# Fitting a helical minibinder to the surface of Cmr5

How does a small protein grip a surface that offers mostly methyl groups, leucine side chains and an aromatic ring, with charged residues scattered among them? Nonpolar surfaces reward close packing, while any polar group buried along the way needs a partner to replace the water it loses. That is our problem at this largely helical site on Cmr5, a CRISPR type III-B/RAMP module-associated protein from Bacteroidota. Every structure and binding outcome here is a computed prediction, with no measurement behind it.

Here is the target: MQSRVDYFLPKAFHAIKIVSVEDKTFFKNRNEGVLIKEYKGYISSLGANIVQAGVKAAITFYEAKESGSKSDRRLVNAAIKYIIDCEDPNLQKVSYVDCILSALLTNDEASNQKIAMEILDAATALKLALRTYKME

And here is our 92-residue starting binder: QSRAEMFAEASKVLAEFAKDIAEELEKAGKEPSKKTAQQLDQIAEKLENLGEKFEKAADEGDDEEGEQLMQQFQQFYAELSQLAKQAKQQMQ

Predicted structure:
């Protein structure tokens, strides 16, 4: 099976910017290009969780609501869904009509096997893209 | 974080997701949707209970119980998946 990480990498850079909105954002300082440091840990932990428990459980765990925190694991899932769903990385607005958990629950098994492999590649691409930023 | 702790939280997230779908179906007000909403509420209760069992297994370090509970997680995930597909079709 051939990895699609290189294909997803430009989409990952775009996803970081697009899914980051006013109160749910990767950026600690958007103008300086500084990310919230917790997201480095979150993307590394997601990879480990997929290895330990499989894609279904790991993605489900990352849909847990966070209260009182500046960072939110659900943003990692949102970026992954954007990476997988975006047909053109230059699209200015790509709507996330369903969360990635909803897609895993409602798609047939053949589609879910493909999506699970794409999630792995998208998460890897996201990890690589996040590494290029300063984090505080 | 242990595998059992991760599955505990995952089970509770699925329970909340099932309740959210049930609530949307109740707003739709159609007869087939009411039955599906009831089944979603039932699987949500099973998933919450499963989450509590995973927490107990993690606290006690009971790896054998954790493995058995993971089989239940897969079964309940599949049940929720079937109900979620029904709900999606009924809301179209």
């Amino acid at each position: 099976m051939q990895s699609r990480v290189d294909y997803f990498l430009p989409k990952a850079f775009h996803a970081i910017k697009i899914v980051s909105v006013e109160d749910k954002t990767f950026f600690k300082n958007r103008n300086e290009g500084v990310l919230i440091k917790e997201y480095k840990g979150y993307i590394s932990s997601l990879g480990a969780n997929i290895v330990q428990a499989g894609v279904k459980a790991a993605i489900t765990f990352y849909e847990a609501k966070e209260s009182g925190s500046k960072s939110d694991r659900r943003l990692v899932n949102a970026a992954i869904k954007y990476i997988i769903d975006c047909e053109d990385p230059n699209l200015q607005k790509v709507s996330y009509v369903d969360c990635i958990l909803s897609a895993l629950l409602t798609n047939d098994e053949a589609s879910n096997q493909k999506i699970a492999m794409e999630i792995l590649d998208a998460a890897t691409a996201l990890k690589l893209a996040l590494r290029t930023y300063k984090m505080e | 974080q242990s595998r059992a702790e991760m599955f505990a939280e995952a089970s509770k997230v699925l329970a909340e997701f099932a309740k959210d779908i049930a609530e949307e179906l109740e707003k739709a007000g159609k007869e087939p949707s009411k039955k599906t909403a009831q089944q979603l509420d039932q699987i949500a209760e099973k998933l919450e209970n499963l989450g509590e069992k995973f927490e107990k297994a993690a606290d006690e370090g009971d790896d054998e119980e954790g493995e058995q509970l993971m089989q239940q997680f897969q079964q309940f995930y599949a049940e929720l998946s079937q109900l979620a597909k029904q709900a999606k079709q009924q809301m179209q």

The binder's first helix lies across target residues Ala53, Ala57, Thr60, Phe61 and Leu101. Its third helix meets the target's Lys56, Leu105 and Thr106. Each variant is made from the best design so far and compared with it.

## 1. Ser81 to Glu

We begin in the binder's third helix, where Ser81 rests against target Leu105 and hydrogen-bonds to its backbone. With glutamate here, the variant scores below the starting design.

Glu81 still touches the target's Leu105 and forms a salt bridge with its Lys56, but the hydrogen bond is gone. An exposed charge pair may be poor compensation for a well-placed hydroxyl.

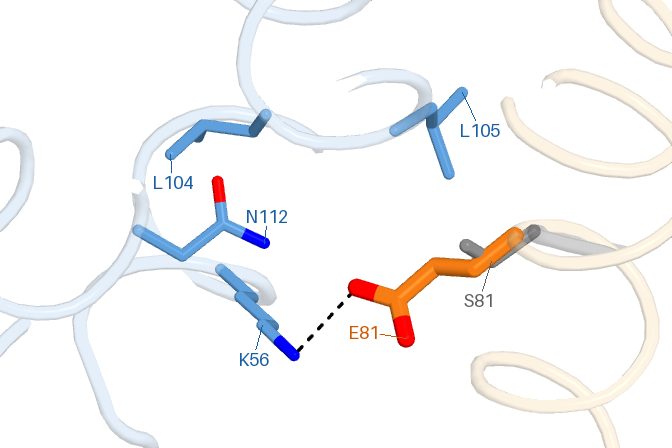
Ser81 to Glu, with the old side chain in gray, the new one in orange, and target Lys56, Leu104, Leu105 and Asn112 in blue. Here and below, any dashes link polar atoms that lie close in one sampled model; the text goes by what most predictions agree on, which may be fewer bonds.

## 2. Phe7 to Tyr, Leu14 to Gln, Glu16 to Val

In the binder's first helix, Phe7 covers target Ala53 and Ala57, Leu14 meets target Thr60 and Leu101, and Glu16 has no consistent partner. This variant is predicted to bind far worse.

Its placement on the target is uncertain. Adding polar groups at two nonpolar contacts is a plausible cause, though we cannot separate the edits.

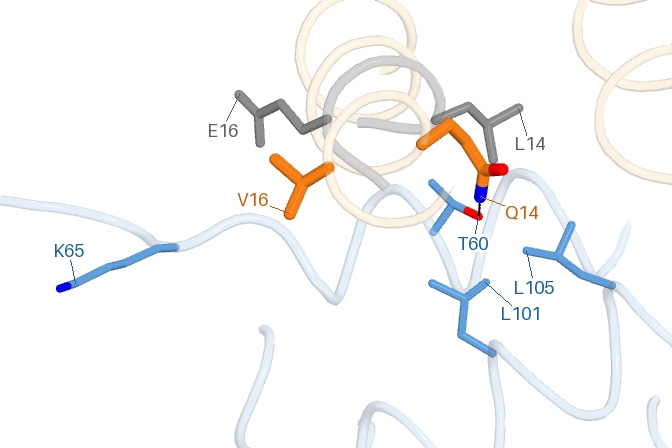
Leu14 to Gln and Glu16 to Val, with target Thr60, Lys65, Leu101 and Leu105.

## 3. Leu80 to Phe

Binder Leu80, in the third helix, leans on target Leu105. Swapping it for phenylalanine puts the variant far below the starting design.

No reliable bound arrangement emerges. Both side chains are hydrophobic, so shape is the likely issue: a broad, rigid ring may not fit where leucine does.

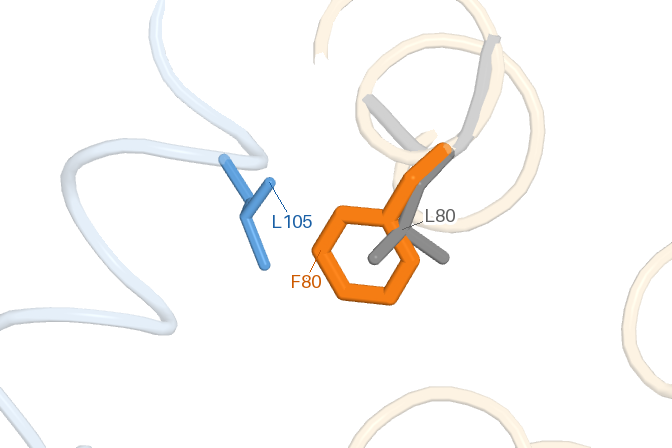
Leu80 to Phe, laid onto the earlier design's pose beside target Leu105.

## 4. Gln1 to Phe, Phe73 to Met, Ser81 to Ile

Gln1, at the binder's tip, touches target Phe61. In the third helix, Phe73 makes no lasting contact, while Ser81 bonds to the backbone of target Leu105. Predicted binding is far worse with these edits.

We have no dependable complex to inspect. Isoleucine cannot supply serine's side-chain hydrogen bond, which could be part of the cost.

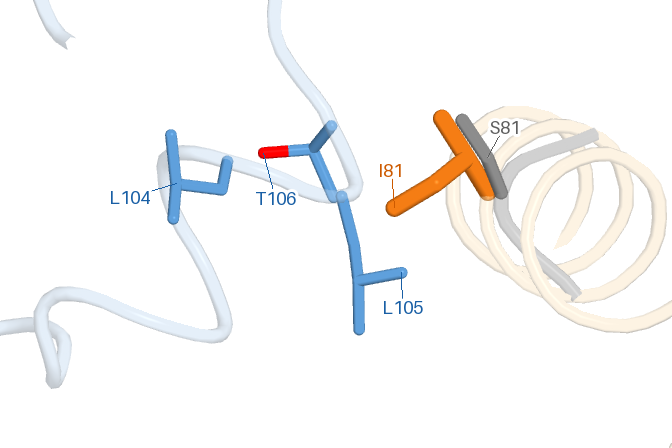
Ser81 to Ile, overlaid on the earlier pose with target Leu104, Leu105 and Thr106.

## 5. Met6 to Asn, Glu16 to Pro, Lys88 to Asn

Binder Met6 sits among target Asn49, Ala53 and Phe61. Glu16, in the same helix, lacks a regular contact, and binder Lys88 reaches target Thr106. The combination scores far below the starting design.

The model cannot settle on a placement. Asparagine offers less nonpolar surface than methionine, and proline tends to break helices, so either might contribute.

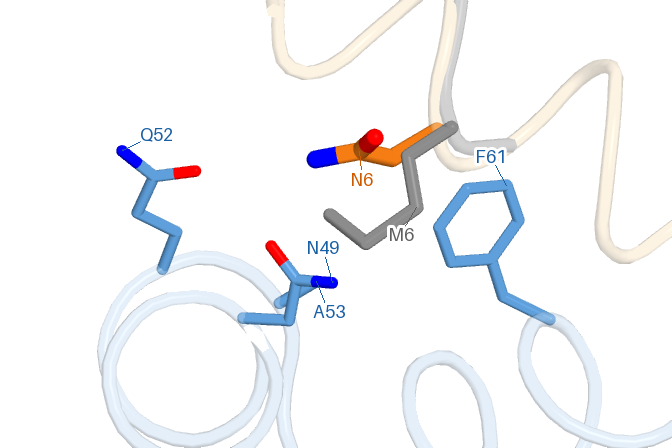
Met6 to Asn, superimposed on the earlier pose among target Asn49, Gln52, Ala53 and Phe61.

## 6. Val13 to Lys, Tyr77 to Val, Ser81 to Glu

The binder's Val13 nestles against target Thr60, Glu63 and Ala64. Its Tyr77 spans target Lys56 and Leu105, and its Ser81 bonds to that leucine's backbone. This variant is expected to bind far worse.

Its docking is unresolved. Glu81 alone costs less, which suggests further harm from putting a charge at position 13, removing the ring at 77, or both.

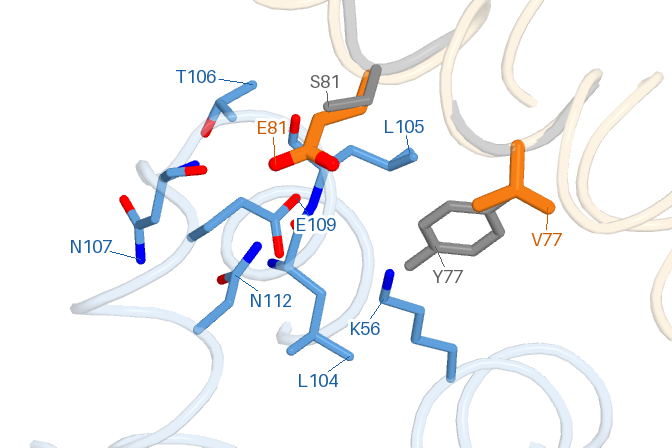
Ser81 to Glu and Tyr77 to Val on the earlier pose, near target Lys56, Leu104, Leu105 and Thr106.

## 7. Gln1 to Tyr, Tyr77 to Phe, Ser81 to Val

Here we edit binder Gln1, next to target Phe61, along with binder Tyr77 and Ser81, which both touch target Leu105. The result falls far below the starting design.

No trustworthy contacts are available. The third helix loses two hydroxyls, and only serine's has an identified hydrogen bond to the target. That makes Val81 a suspect, without isolating it.

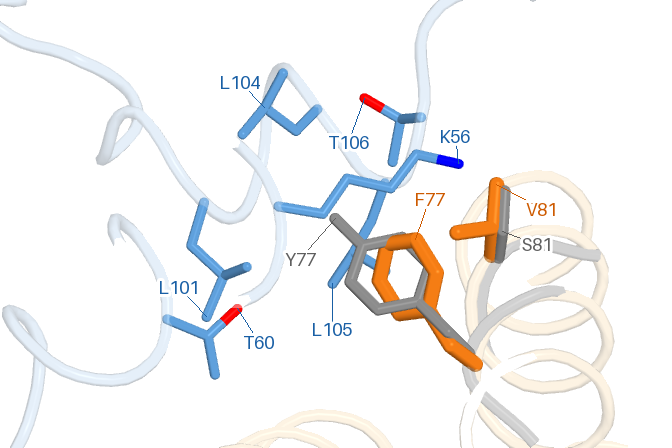
Tyr77 to Phe and Ser81 to Val, laid over the earlier pose with target Lys56, Leu101, Leu104 and Leu105.

## 8. Val13 to Leu, Leu80 to Ala, Ser81 to Ala

Binder Val13 faces target Thr60, Glu63 and Ala64, while binder Leu80 and Ser81 share target Leu105. Enlarging the first and trimming the others gives far worse predicted binding.

The bound geometry is unclear. The alanines probably leave the target leucine less covered and its backbone without a partner, and Leu13 may add crowding.

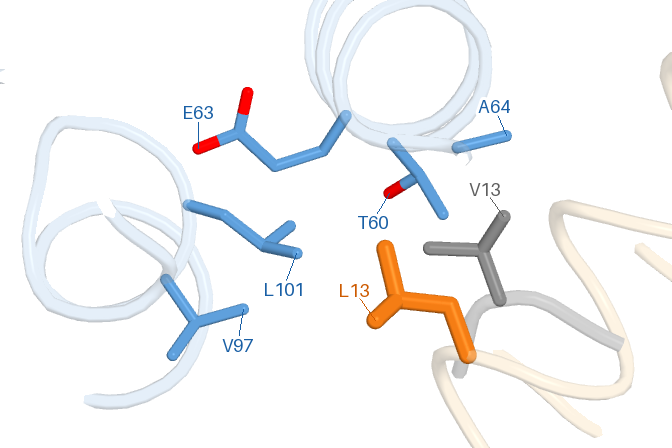
Val13 to Leu, with target Thr60, Glu63, Ala64, Val97 and Leu101.

## 9. Leu14 to Ile

Binder Leu14 lies against target Thr60 and Leu101, and isoleucine is its isomer. The variant scores far below the starting design.

It has no convincing placement, so contacts cannot explain the size of the drop. Isoleucine branches closer to the backbone, which may crowd the helix or leave a gap where leucine reaches the target.

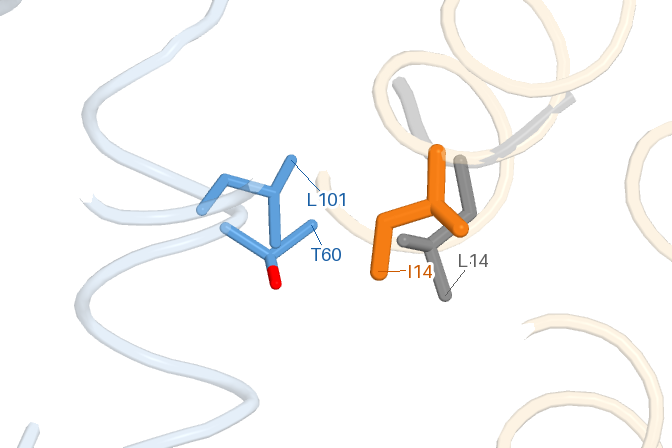
Leu14 to Ile, placed on the earlier pose beside target Thr60 and Leu101.

## 10. Phe7 to Tyr, Tyr77 to Gly, Leu80 to Ser

On the binder, Phe7 covers target Ala53 and Ala57, Tyr77 meets target Lys56 and Leu105, and Leu80 touches the same leucine. Together, the edits are predicted to make binding far worse.

Where this variant would sit is uncertain. Glycine and serine remove much of the third helix's packing surface and may loosen the helix itself.

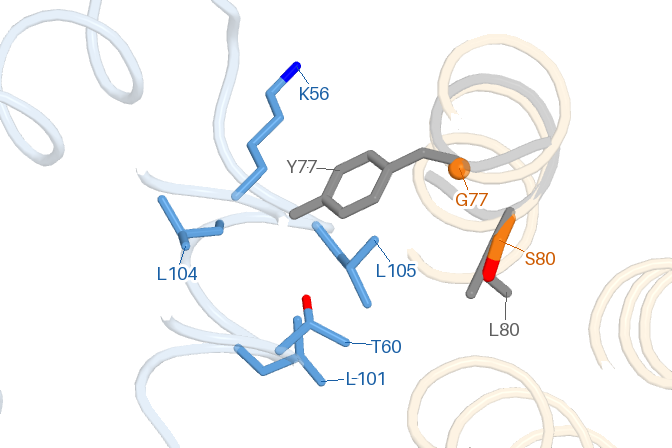
Tyr77 to Gly and Leu80 to Ser, overlaid on the earlier pose with target Lys56, Leu101, Leu104 and Leu105.

## 11. Met6 to Phe

We return to binder Met6, whose flexible side chain touches target Asn49, Ala53 and Phe61. With phenylalanine, the variant scores far above the starting design and becomes the best design so far.

Phe6 keeps those neighbors and adds target Ala57. A flat ring likely suits a patch of small alanines beside another aromatic ring. Elsewhere, binder Asp20 gains a salt bridge to target Lys65, and binder Arg3 stops packing against target Gln52. We carry Phe6 forward.

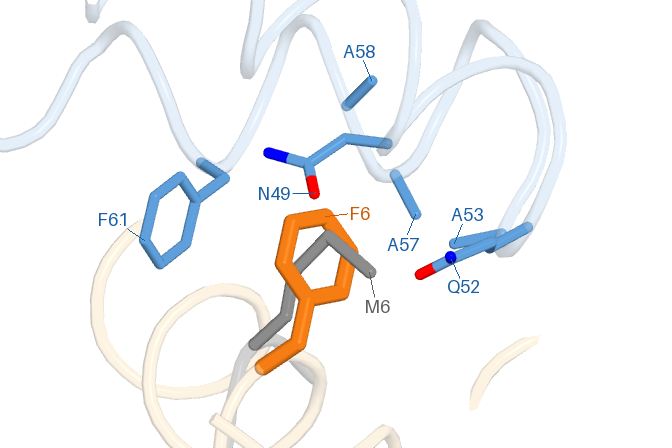
Met6 to Phe, among target Asn49, Ala53, Ala57 and Phe61.

## 12. Glu9 to Trp, Ser81 to Thr, Lys85 to Thr

The binder's Glu9 lies alongside target Phe61, its Ser81 bonds to target Leu105, and its Lys85 rests on target Thr106. This set lands far below the best design so far.

The prediction gives no firm arrangement. Tryptophan may be too bulky here, or the threonines, which branch near the backbone, may strain the third helix.

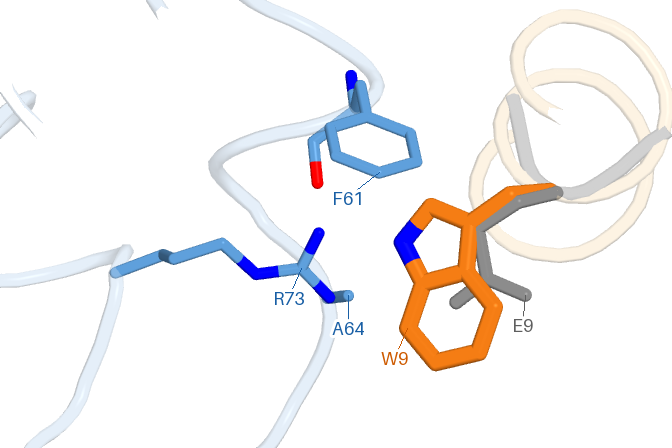
Glu9 to Trp, superimposed on the earlier pose with target Phe61, Ala64 and Arg73.

## 13. Gln1 to Met

Gln1, in the loop that begins the binder, contacts target Phe61. The methionine variant is predicted to bind better, so Met1 joins Phe6 in the best design so far.

The contact partner stays the same. Presumably a flexible, nonpolar thioether suits that aromatic ring better than a polar amide does.

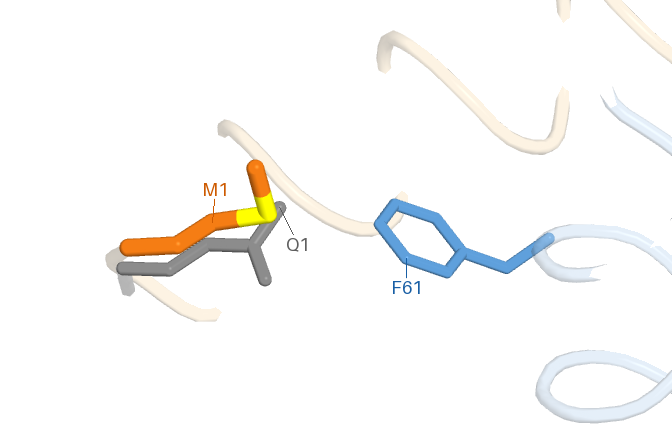
Gln1 to Met, next to target Phe61.

## 14. Phe6 to His, Tyr77 to Asn, Lys85 to Arg

Binder Phe6 occupies the patch formed by target Asn49, Ala53, Ala57 and Phe61. In the third helix, Tyr77 meets target Lys56 and Leu105, and Lys85 meets target Thr106. The variant scores far below the best design so far.

Its contacts cannot be assigned reliably. Histidine and asparagine bring polarity to largely nonpolar patches, a likely penalty that we cannot apportion.

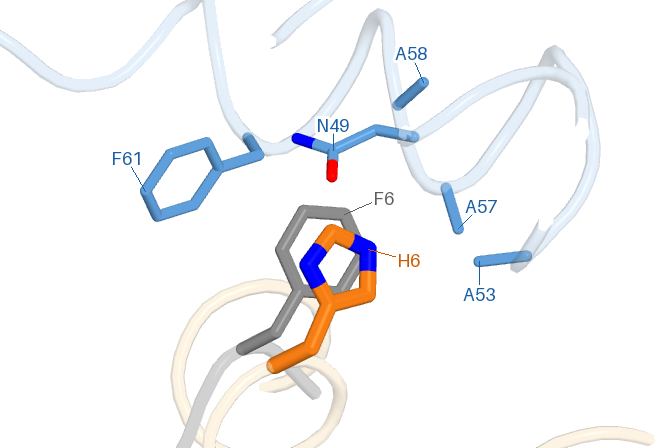
Phe6 to His, with target Asn49, Ala53, Ala57, Ala58 and Phe61.

## 15. Phe17 to Leu

From the binder's first helix, Phe17 reaches target Cys99, Leu101, Ser102 and Leu105. Replacing it with leucine leaves predicted binding far worse.

Leu17 touches the target's Tyr96 and Leu101 but loses the ring's other partners. Binder Arg3 also loses its hydrogen bond to target Gln52, and the salt bridges from binder Glu9 and Asp20 to target Arg73 and Lys65 disappear. Such widespread changes suggest that the ring helps seat the whole helix.

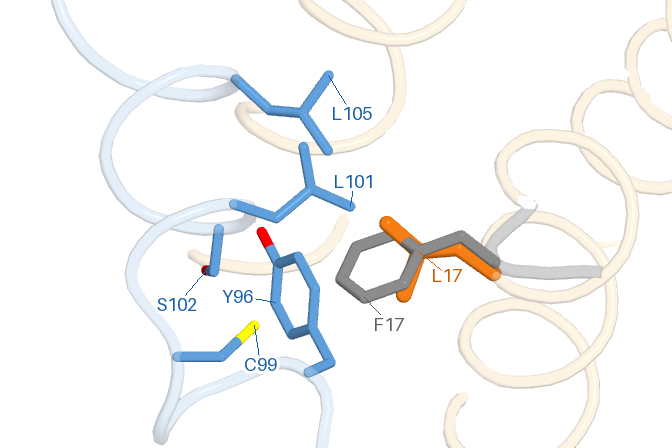
Phe17 to Leu, among target Tyr96, Cys99, Leu101, Ser102 and Leu105.

## 16. Glu9 to Ile, Phe73 to Trp, Tyr77 to Phe

In the best design so far, Glu9 touches target Phe61 and pairs with target Arg73. Binder Phe73 now contacts target Ala57, and binder Tyr77 spans target Lys56 and Leu105. The variant scores above that design, and we keep all three edits.

Ile9 stays against target Phe61, Trp73 reaches target Lys56, Ala57 and Thr60, and Phe77 adds target Leu101 and Leu104. Broader nonpolar packing appears to outweigh the loss of the salt bridges to target Arg73 and Lys65, though no single edit can take the credit.

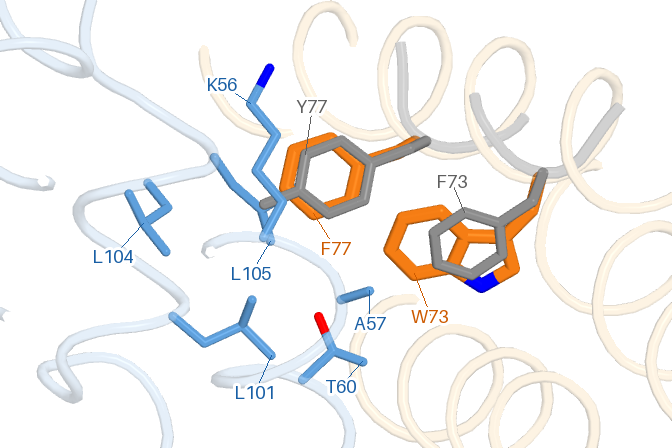
Tyr77 to Phe and Phe73 to Trp, with target Lys56, Ala57, Thr60, Leu101, Leu104 and Leu105.

## What Cmr5 wants from a binder

The best design overall is variant 16, which carries Met1, Phe6, Ile9, Trp73 and Phe77. It scores far above the start, and its interface is predicted with confidence.

Its sequence is: MSRAEFFAIASKVLAEFAKDIAEELEKAGKEPSKKTAQQLDQIAEKLENLGEKFEKAADEGDDEEGEQLMQQWQQFFAELSQLAKQAKQQMQ

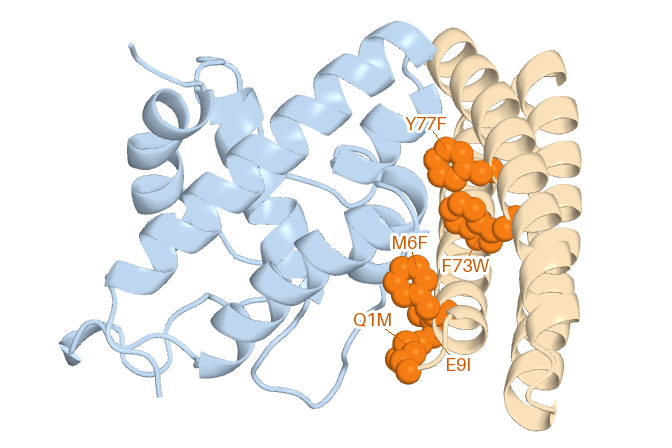
The final complex, with the target in pale blue, the binder in pale orange, and side chains that differ from the start as orange spheres.

The predictions favor closely fitted nonpolar side chains along both contacting helices. At the binder's front end, that means phenylalanine at 6 over target Ala53, Ala57 and Phe61, with methionine at 1 nearby. Farther along, they favor leucine at 14 against target Thr60 and Leu101, and phenylalanine at 17 reaching to target Leu105. Binder Phe7, Ala10 and Val13 complete this face, though none is tested alone.

On the third helix, the predictions favor leucine at 80 and serine at 81, whose hydroxyl meets the backbone of target Leu105. Binder Trp73 and Phe77 are favored as a set with Ile9.

What they disfavor is a change of shape at a fitted position, even a conservative one such as Ile14, Leu17 or Phe80 in the binder. Combinations that put polar groups on the packing face, or proline or glycine in the helices, also fare poorly. Where these variants trade a salt bridge against wider packing or the serine hydrogen bond, the predictions favor giving up the salt bridge.